Interviewer: A histidine on one of the target's helices sits amid small, greasy side chains, with charged residues close by. The target is a LOG family protein from Candidatus Hydrogenedentes: MECGLVKIGVMGSAGGKMDQGVVDRCVALGRAIAREGCAILTGGCPGLPHHAVIGCKLEGGITIGVSPALSVREHVDHYGSPTDHIDVMIYTGAGLMGREIIGVRSCDIIIIVGGRSGTLGEFAIAYDEGRMIGVLTGTGGVADHVDDILPVIEKPTGSRIFFSDDPVDLIHRCVESFRANPPIIREREAAG

The starting binder is an antibody Fv, with its heavy chain (HC) and light chain (LC) each numbered sequentially: VH: EVQLVQSGAEVKKPGASVKVSCEASGYRIEELSINWVRQATGQGPEWMGWMFAYDGTKGYAQKFQGRVTLTGDTSISTAYMELSSLRSEDTAVYYCARLGKDIHPSSSYAFFLWGRGTLVTVSS VL: DIVMTQSPSILSASVGDRVTITCRASQTIKNYLAWYQQKPAEAPKLLIYKASNLESGVPSRFSGSGSGTEFTLTISSLQPDDFGIYYCQQIANDDGNFGQGTKVEIK

Predicted starting complex, target first:
């Protein structure tokens, strides 16, 4: 049996004010992931990532959550996080930051939507490991500043980064590039 | 065809509430955000709020916060706008409008589909 | 709140004229602006979305331009069917605020 299911991580704002246009585009992002025959992976968090989970589920796609919590009770009660529409929830017990590494490394493609400090961390992990990144622009936060950050990093890693304000275009370009030339993942950092 | 079908005109007394319905035909109401806009005679449109009926995510214009309630019933593909504590200045045509071009949009930056409107008259 | 201000409030023009309507936002809305036409007793009809994209079925004499805080709707050659009220709308945030309108009257 060939396990060729591409996993697309959606990392972004779990809280704060949500603009209706951004919400609709995150739902459309999730639909596009499913239509490309891919699974969605999120941190099991609320907000923009969960709207993408909903979009993926609307198209019958596979949805995966990687929770910082020890259990479903802690996930819901302590983290205030949803369980609906997630087919598989993995309870890591690693806390918010620790779960980010597990989530990013479990994905073939990382999509950035909005986002604050946690999302910036996920971007940094994905970039440093040479993973493919898509940035949904026009969603605020980290997503709208990746262009500003890249020149400051000064470390080439081979990460291919796609930018679009169109979720269908973004996913198609990422998936097409990934399938044509899967990235070489840096399995172990030698010097940081 | 794809359309938004609104409930009929209503006459209400001050202090009452009104609930206007908006049924999606040709697509499912929960798939795209629904917005509510009112327009009094001789005035421009006034945005009231929005809802994504799939999970109930919503927002209200500050002017209507506390008086407007947006709900949906996905089993009948229908969104509702309820406005309470009606006053004579609430007399207007109330529209529902869909954010986005179709159920698979690449971008959702306008109200592509409008209902025909529901006249609500508030008079003693 | 983002305030949308249109000018002029009333515009009288002849068939064949080039007509320009301006919309100004109180703060940047990037290109998240739509234009609508409304005829008496009808719902608004979308003309332009994302500042410059012509909606399907809208005549090519309509065009939109601008970004940030200043936007224009242009009708290159006014036709009798173009009379009515025109509204701009921002949707850069969760508020969908409209301009106050521009009435286009055909002489």
């Amino acid at each position: 049996m060939e396990c060729g299911l591409v996993k697309i991580g959606v990392m972004g704002s779990a809280g704060g004010k949500m603009d209706q246009g951004v919400v609709d585009r995150c739902v459309a992002l999730g639909r596009a992931i499913a239509r490309e025959g891919c699974a969605i992976l999120t941190g099991g968090c609320p907000g923009l990532p969960h709207h993408a989970v909903i979009g993926c589920k609307l198209e019958g796609g596979i949805t995966i959550g990687v929770s910082p919590a020890l259990s479903v009770r802690e996930h819901v009660d302590h983290y205030g996080s949803p369980t609906d529409h997630i087919d598989v929830m993995i309870y890591t017990g690693a806390g918010l930051m620790g779960r980010e590494i597990i989530g990013v490394r479990s994905c073939d493609i990382i999509i950035i939507v909005g986002g604050r400090s946690g999302t910036l961390g996920e971007f940094a992990i994905a970039y440093d490991e040479g993973r493919m990144i898509g940035v949904l622009t026009g969603t605020g936060g980290v997503a709208d500043h990746v262009d500003d950050i890249l020149p400051v990093i000064e470390k080439p890693t081979g990460s291919r980064i796609f930018f679009s304000d169109d979720p269908v275009d973004l996913i198609h370009r990422c998936v097409e590039s990934f399938r044509a030339n899967p990235p070489i993942i840096r399995e172990r950092e030698a010097a940081g | 065809e794809v359309q938004l079908v609104q409930s009929g005109a209503e006459v209400k007394k001050p202090g009452a509430s009104v609930k206007v319905s908006c049924e999606a035909s040709g697509y499912r109401i929960e798939e795209l955000s629904i917005n509510w806009v009112r327009q009094a005679t001789g005035q421009g449109p006034e945005w009231m709020g929005w809802m994504f009926a799939y999970d109930g995510t919503k927002g209200y214009a500050q002017k209507f916060q506390g008086r407007v309630t947006l709900t949906g019933d996905t089993s009948i593909s229908t969104a509702y706008m309820e406005l309470s504590s009606l006053r004579s200045e609430d007399t207007a045509v109330y529209y529902c409008a869909r954010l986005g071009k179709d159920i698979h949009p690449s971008s959702s930056y306008a109200f592509f589909l409008w209902g025909r409107g529901t006249l609500v008259t508030v008079s003693s | 709140d983002i305030v949308m201000t249109q000018s002029p409030s009333i515009l009288s023009a002849s068939v064949g004229d080039r007509v320009t309507i301006t919309c100004r936002a109180s703060q940047t809305i990037k290109n998240y602006l739509a234009w609508y036409q409304q005829k008496p007793a009808e719902a608004p009809k979308l003309l332009i979305y994302k500042a410059s994209n012509l909606e399907s079925g809208v005549p090519s004499r309509f065009s939109g331009s601008g970004s940030g805080t200043e936007f224009t709707l242009t009708i290159s050659s006014l036709q009798p069917d173009d009379f009515g009220i025109y509204y701009c709308q921002q949707i850069a945030n969760d508020d969908g605020n409209f301009g106050q309108g521009t009435k286009v009257e055909i002489k």

Designer: That histidine is His51, near the target's Val23, Val27 and Ile54. All structures and binding effects here come from computation, not experiment.

Interviewer: HC W50H: keep or toss, binding-wise?

Designer: Toss; predicted binding worsens. In CDR-H2, Trp50 rests against the target's Gln20 and Val23, while histidine reaches only Gln20. HC Tyr109 gains a hydrogen bond to the target's Asp165 backbone, but that apparently cannot compensate for the smaller ring.

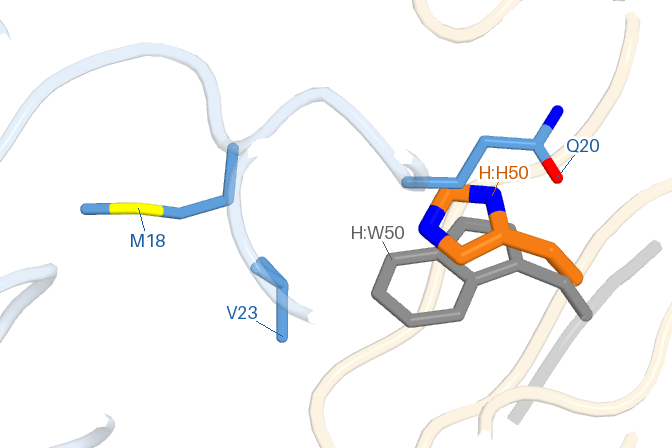
HC W50H near the target's Met18, Gln20 and Val23, with the old side chain gray, the new one orange and target residues blue. Throughout, dashed lines are the polar contacts of just the one model drawn; the discussion ignores those that don't recur across predictions.

Interviewer: Does HC T57K/S106K weaken or strengthen association with the target?

Designer: Weakens it sharply, in the prediction. HC Thr57 hydrogen-bonds to the target's His51, and HC Ser106 grazes its Asp166. With both lysines, the binder finds no reliable placement. A long cation may suit His51 poorly, but either mutation could be responsible.

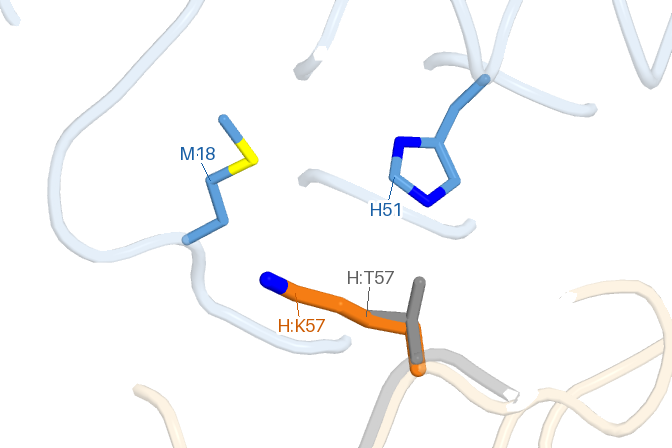
HC T57K with the target's Met18 and His51.

Interviewer: True or false: HC S33T/F52M would cost some binding.

Designer: True, the model loses binding. HC Thr33 preserves serine's hydrogen bond to the target's Asp24 and adds contact there. However, HC Phe52 lies against the target's Val27, His51 and Ile54, whereas methionine only skims that patch. I suspect the missing flat ring, though the mutations aren't separated.

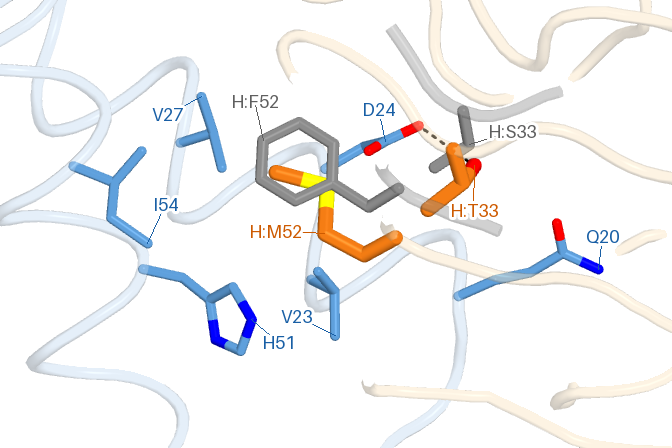
HC S33T/F52M with the target's Val23, Asp24, Val27, His51 and Ile54.

Interviewer: Keep or toss LC Y32W?

Designer: Either; predicted binding hardly moves, so the parent stays. This CDR-L1 tyrosine brushes the target's Arg25 and Gly138, and tryptophan brushes only Gly138. HC Phe52 also slips off the target's Ile54. A larger ring seems to offer little at this edge.

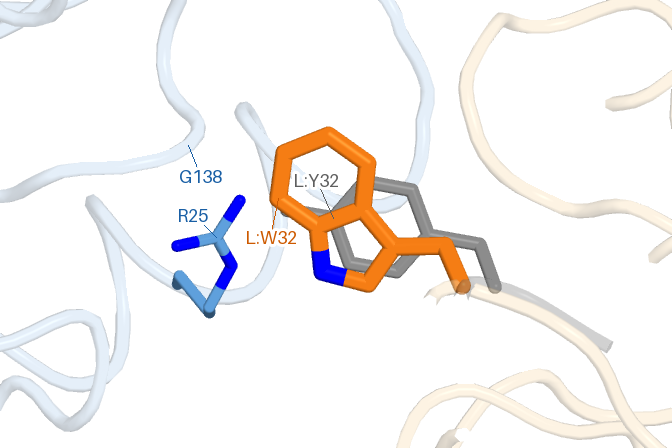
LC Y32W beside the target's Arg25 and Gly138.

Interviewer: Does HC I103T weaken or strengthen the association?

Designer: Neither, as modelled. In CDR-H3, Ile103 is only lightly in touch with the target's Arg31 and Arg35. Threonine settles against Arg31 and makes a backbone hydrogen bond with Arg35, while LC Tyr32 gains one to the target's Asp165. These additions bring no clear benefit, and isoleucine stays.

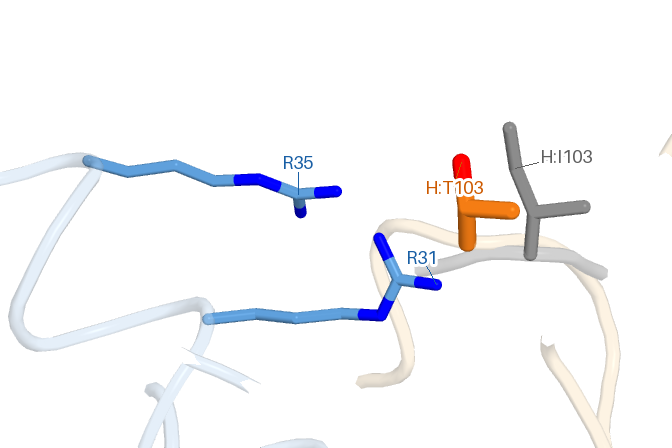
HC I103T with the target's Arg31 and Arg35.

Interviewer: True or false: HC D55R would cost binding.

Designer: True, and the predicted loss is large. HC Asp55 hydrogen-bonds to the target's His51 and leans on its Ile54. With arginine, no dependable complex emerges. A short hydrogen-bond acceptor probably fits beside that histidine far better than a long, positive donor.

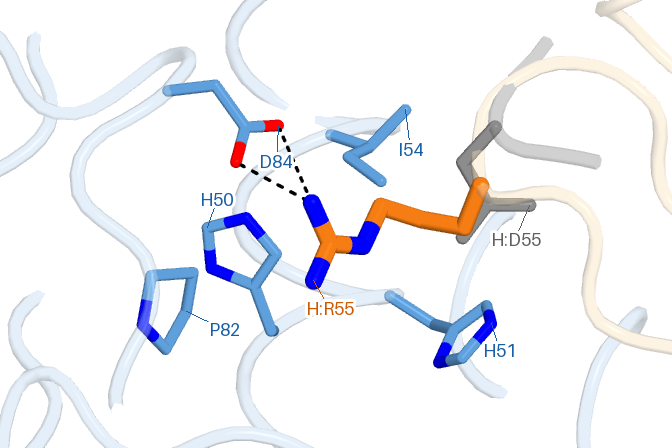
HC D55R near the target's His50, His51, Ile54, Pro82 and Asp84.

Interviewer: LC Y32Q/D94E: keep or toss?

Designer: Either; computed binding is about level, and the parent stands. LC Gln32 remains as peripheral as tyrosine. In CDR-L3, Asp94 has a salt bridge to the target's Lys17 and backbone hydrogen bonds with its Asp19 and Gln20. Glutamate retains only packing against Lys17, but also escapes Asp19's like charge, which may offset the losses.

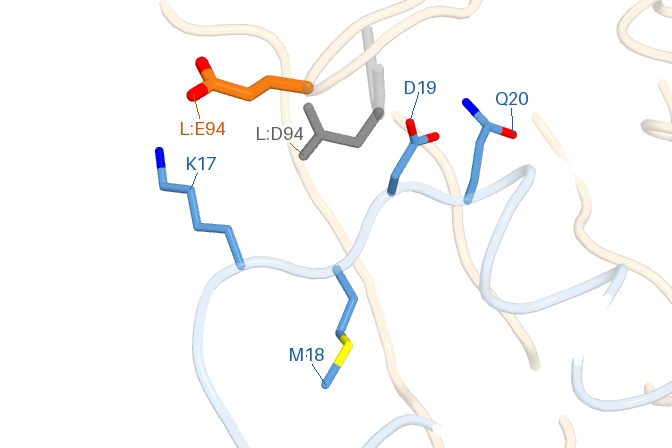
LC D94E with the target's Lys17, Met18, Asp19 and Gln20.

Interviewer: Is the association weaker or stronger with HC I103M?

Designer: Neither, by prediction. Methionine turns isoleucine's glancing contact with the target's Arg31 into packing. Like threonine, it is tolerated without being adopted, suggesting latitude for uncharged side chains here.

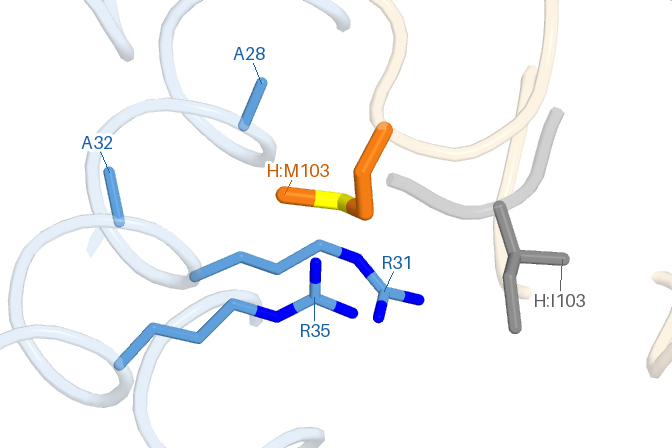
HC I103M near the target's Arg31 and Arg35, with the parent overlaid on the variant's pose.

Interviewer: True or false: HC L99D/S106T would cost binding.

Designer: True; expected binding falls steeply. HC Leu99 nestles against the target's Gln20 and Asp24, while HC Ser106 is marginal. The variant has no trustworthy pose. Placing a carboxylate beside Asp24 is the likelier problem, although threonine's part is unknown.

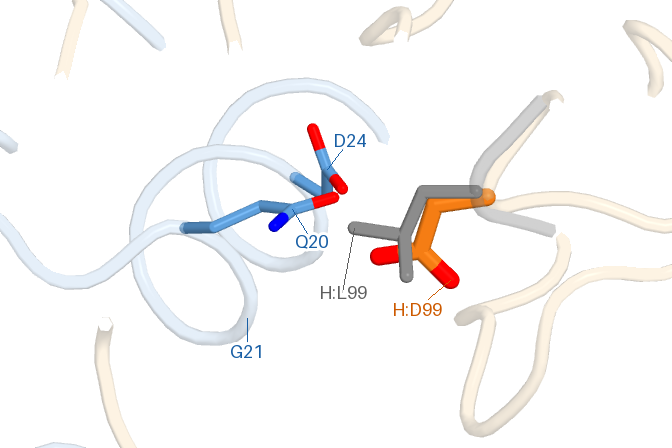
HC L99D with the target's Gln20, Gly21 and Asp24.

Interviewer: Keep or toss HC S33D/D55N?

Designer: Toss; predicted binding is much worse, and the binder's position becomes uncertain. HC Ser33 hydrogen-bonds to the target's Asp24, which aspartate would probably repel. Meanwhile, asparagine removes the charge from HC Asp55, partner to the target's His51. Both could contribute.

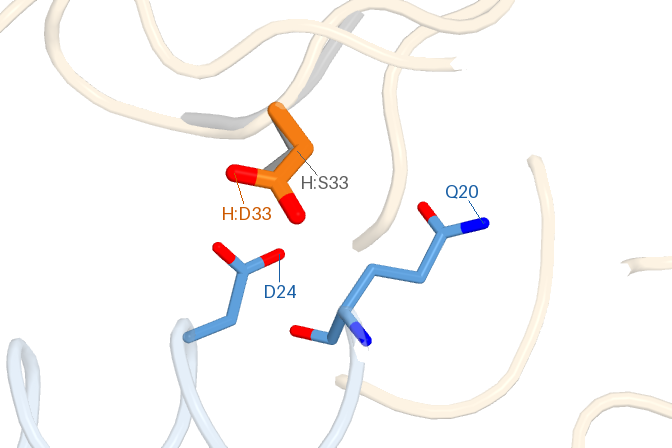
HC S33D near the target's Gln20 and Asp24, with the variant overlaid on the parent's pose.

Interviewer: Does HC N35L/H104W weaken or strengthen the association?

Designer: Neither, in the model, so neither mutation is retained. HC Leu35 replaces asparagine's hydrogen bond to the target's Gln20 with packing. HC His104 has no stable partner, whereas tryptophan spreads over the target's Arg31, Ala32, Arg35 and Val168. A gain and a loss may cancel, or both may matter little.

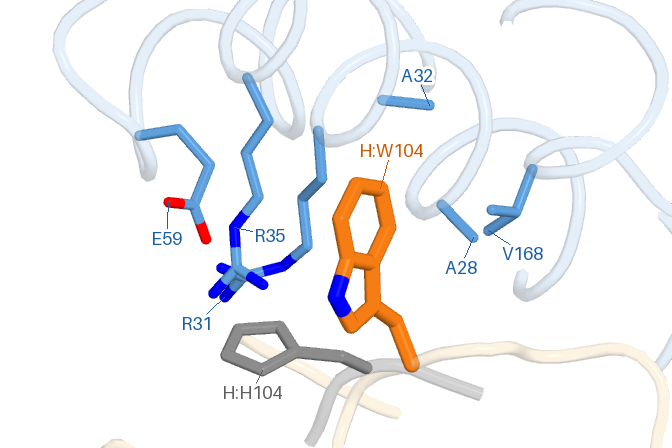
HC H104W with the target's Arg31, Ala32, Arg35 and Val168.

Interviewer: True or false: HC P105L would cost binding.

Designer: False; it gains predicted binding and becomes the parent. HC Pro105 grazes the target's Ala28 and Val168, yet leucine makes no lasting contact. HC Ser106 now meets the target's Pro167, while HC Tyr109 loses its hydrogen bond to the target's Arg25. The contacts don't explain the gain; perhaps removing proline lets CDR-H3 settle differently.

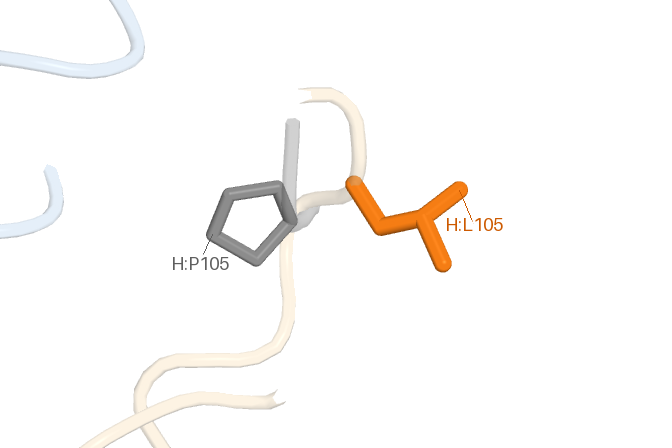
HC P105L, with no target residue near enough to draw.

Interviewer: HC L32G/F52Y: keep or toss?

Designer: Keep; predicted binding improves greatly, making this the new parent. HC Gly32, like leucine, only skims the target's Asp24. HC Tyr52 covers the target's Val23, Val27 and His51, as phenylalanine does in the outgoing parent.

The differences lie elsewhere. HC Arg28 and Glu30 now press against the target's Leu58, with Arg28 hydrogen-bonding to its backbone. HC Trp50, Tyr54 and Asp55 give up packing on the target's Val23, Leu58 and Ile54, respectively. Glycine may let CDR-H1 shift, but the credit belongs to the pair.

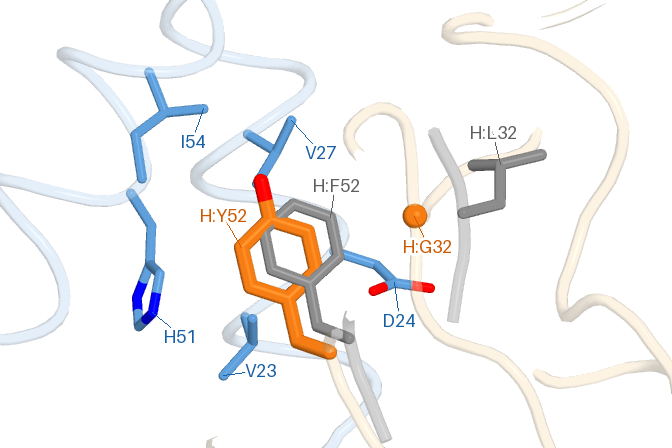
HC L32G/F52Y with the target's Val23, Asp24, Val27, His51 and Ile54.

Interviewer: Does HC I103D weaken or strengthen the association?

Designer: Weakens it, the model says. In this parent, HC Ile103 fits against the target's Ala28, Arg31, Arg35 and Val168. Aspartate forms a salt bridge with Arg31 but abandons Arg35 and Val168. LC Asp94 gains contact with the target's Asp19, and HC Thr57 leaves its Met18. The salt bridge probably fails to repay the lost packing and the cost of stripping water from a charge.

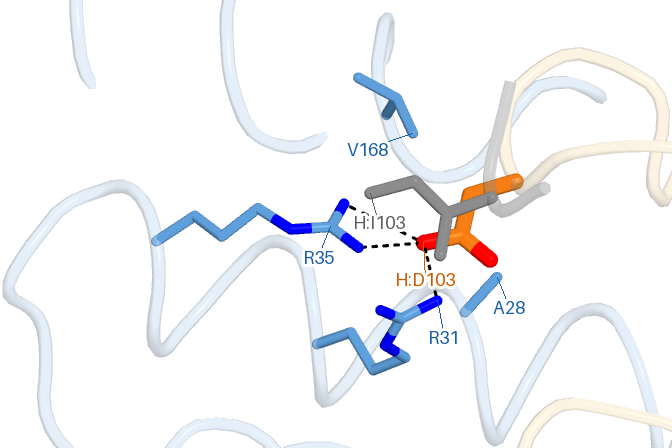
HC I103D with the target's Ala28, Arg31, Arg35 and Val168.

Interviewer: Which design comes out best overall?

Designer: The one carrying HC L32G/F52Y/P105L, predicted to bind far better than the start: VH: EVQLVQSGAEVKKPGASVKVSCEASGYRIEEGSINWVRQATGQGPEWMGWMYAYDGTKGYAQKFQGRVTLTGDTSISTAYMELSSLRSEDTAVYYCARLGKDIHLSSSYAFFLWGRGTLVTVSS VL: DIVMTQSPSILSASVGDRVTITCRASQTIKNYLAWYQQKPAEAPKLLIYKASNLESGVPSRFSGSGSGTEFTLTISSLQPDDFGIYYCQQIANDDGNFGQGTKVEIK

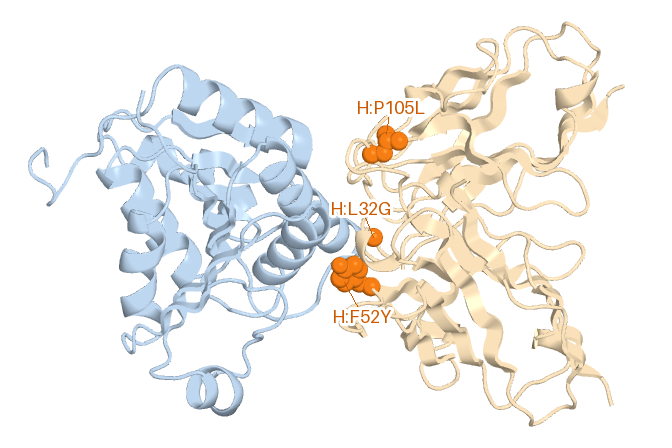
The whole final complex, with the target pale blue, the binder pale orange and side chains differing from the start as orange spheres.

Interviewer: What does this target want from a binder?

Designer: The predictions favor aromatic rings in CDR-H2: HC Trp50 over the target's Gln20, HC Tyr52 over its Val23, Val27 and His51, and HC Tyr54 against its Ile54. They favor a short acid, HC Asp55, facing His51. Around the target's Gln20 and Asp24, the preferred design offers a small hydroxyl at HC Ser33 and nonpolar packing at HC Leu99.

HC Ile103 supplies uncharged bulk by the target's Arg31, and CDR-H1 reaches its Leu58. The loop changes, HC Leu105 and HC Gly32 paired with Tyr52, seem to help indirectly, while the LC positions varied look forgiving.

The predictions argue against shrinking Trp50 or putting an acid at HC position 103. They also caution against long cations near the target's His51 and acids beside its Asp24, though much of that evidence comes from paired mutations.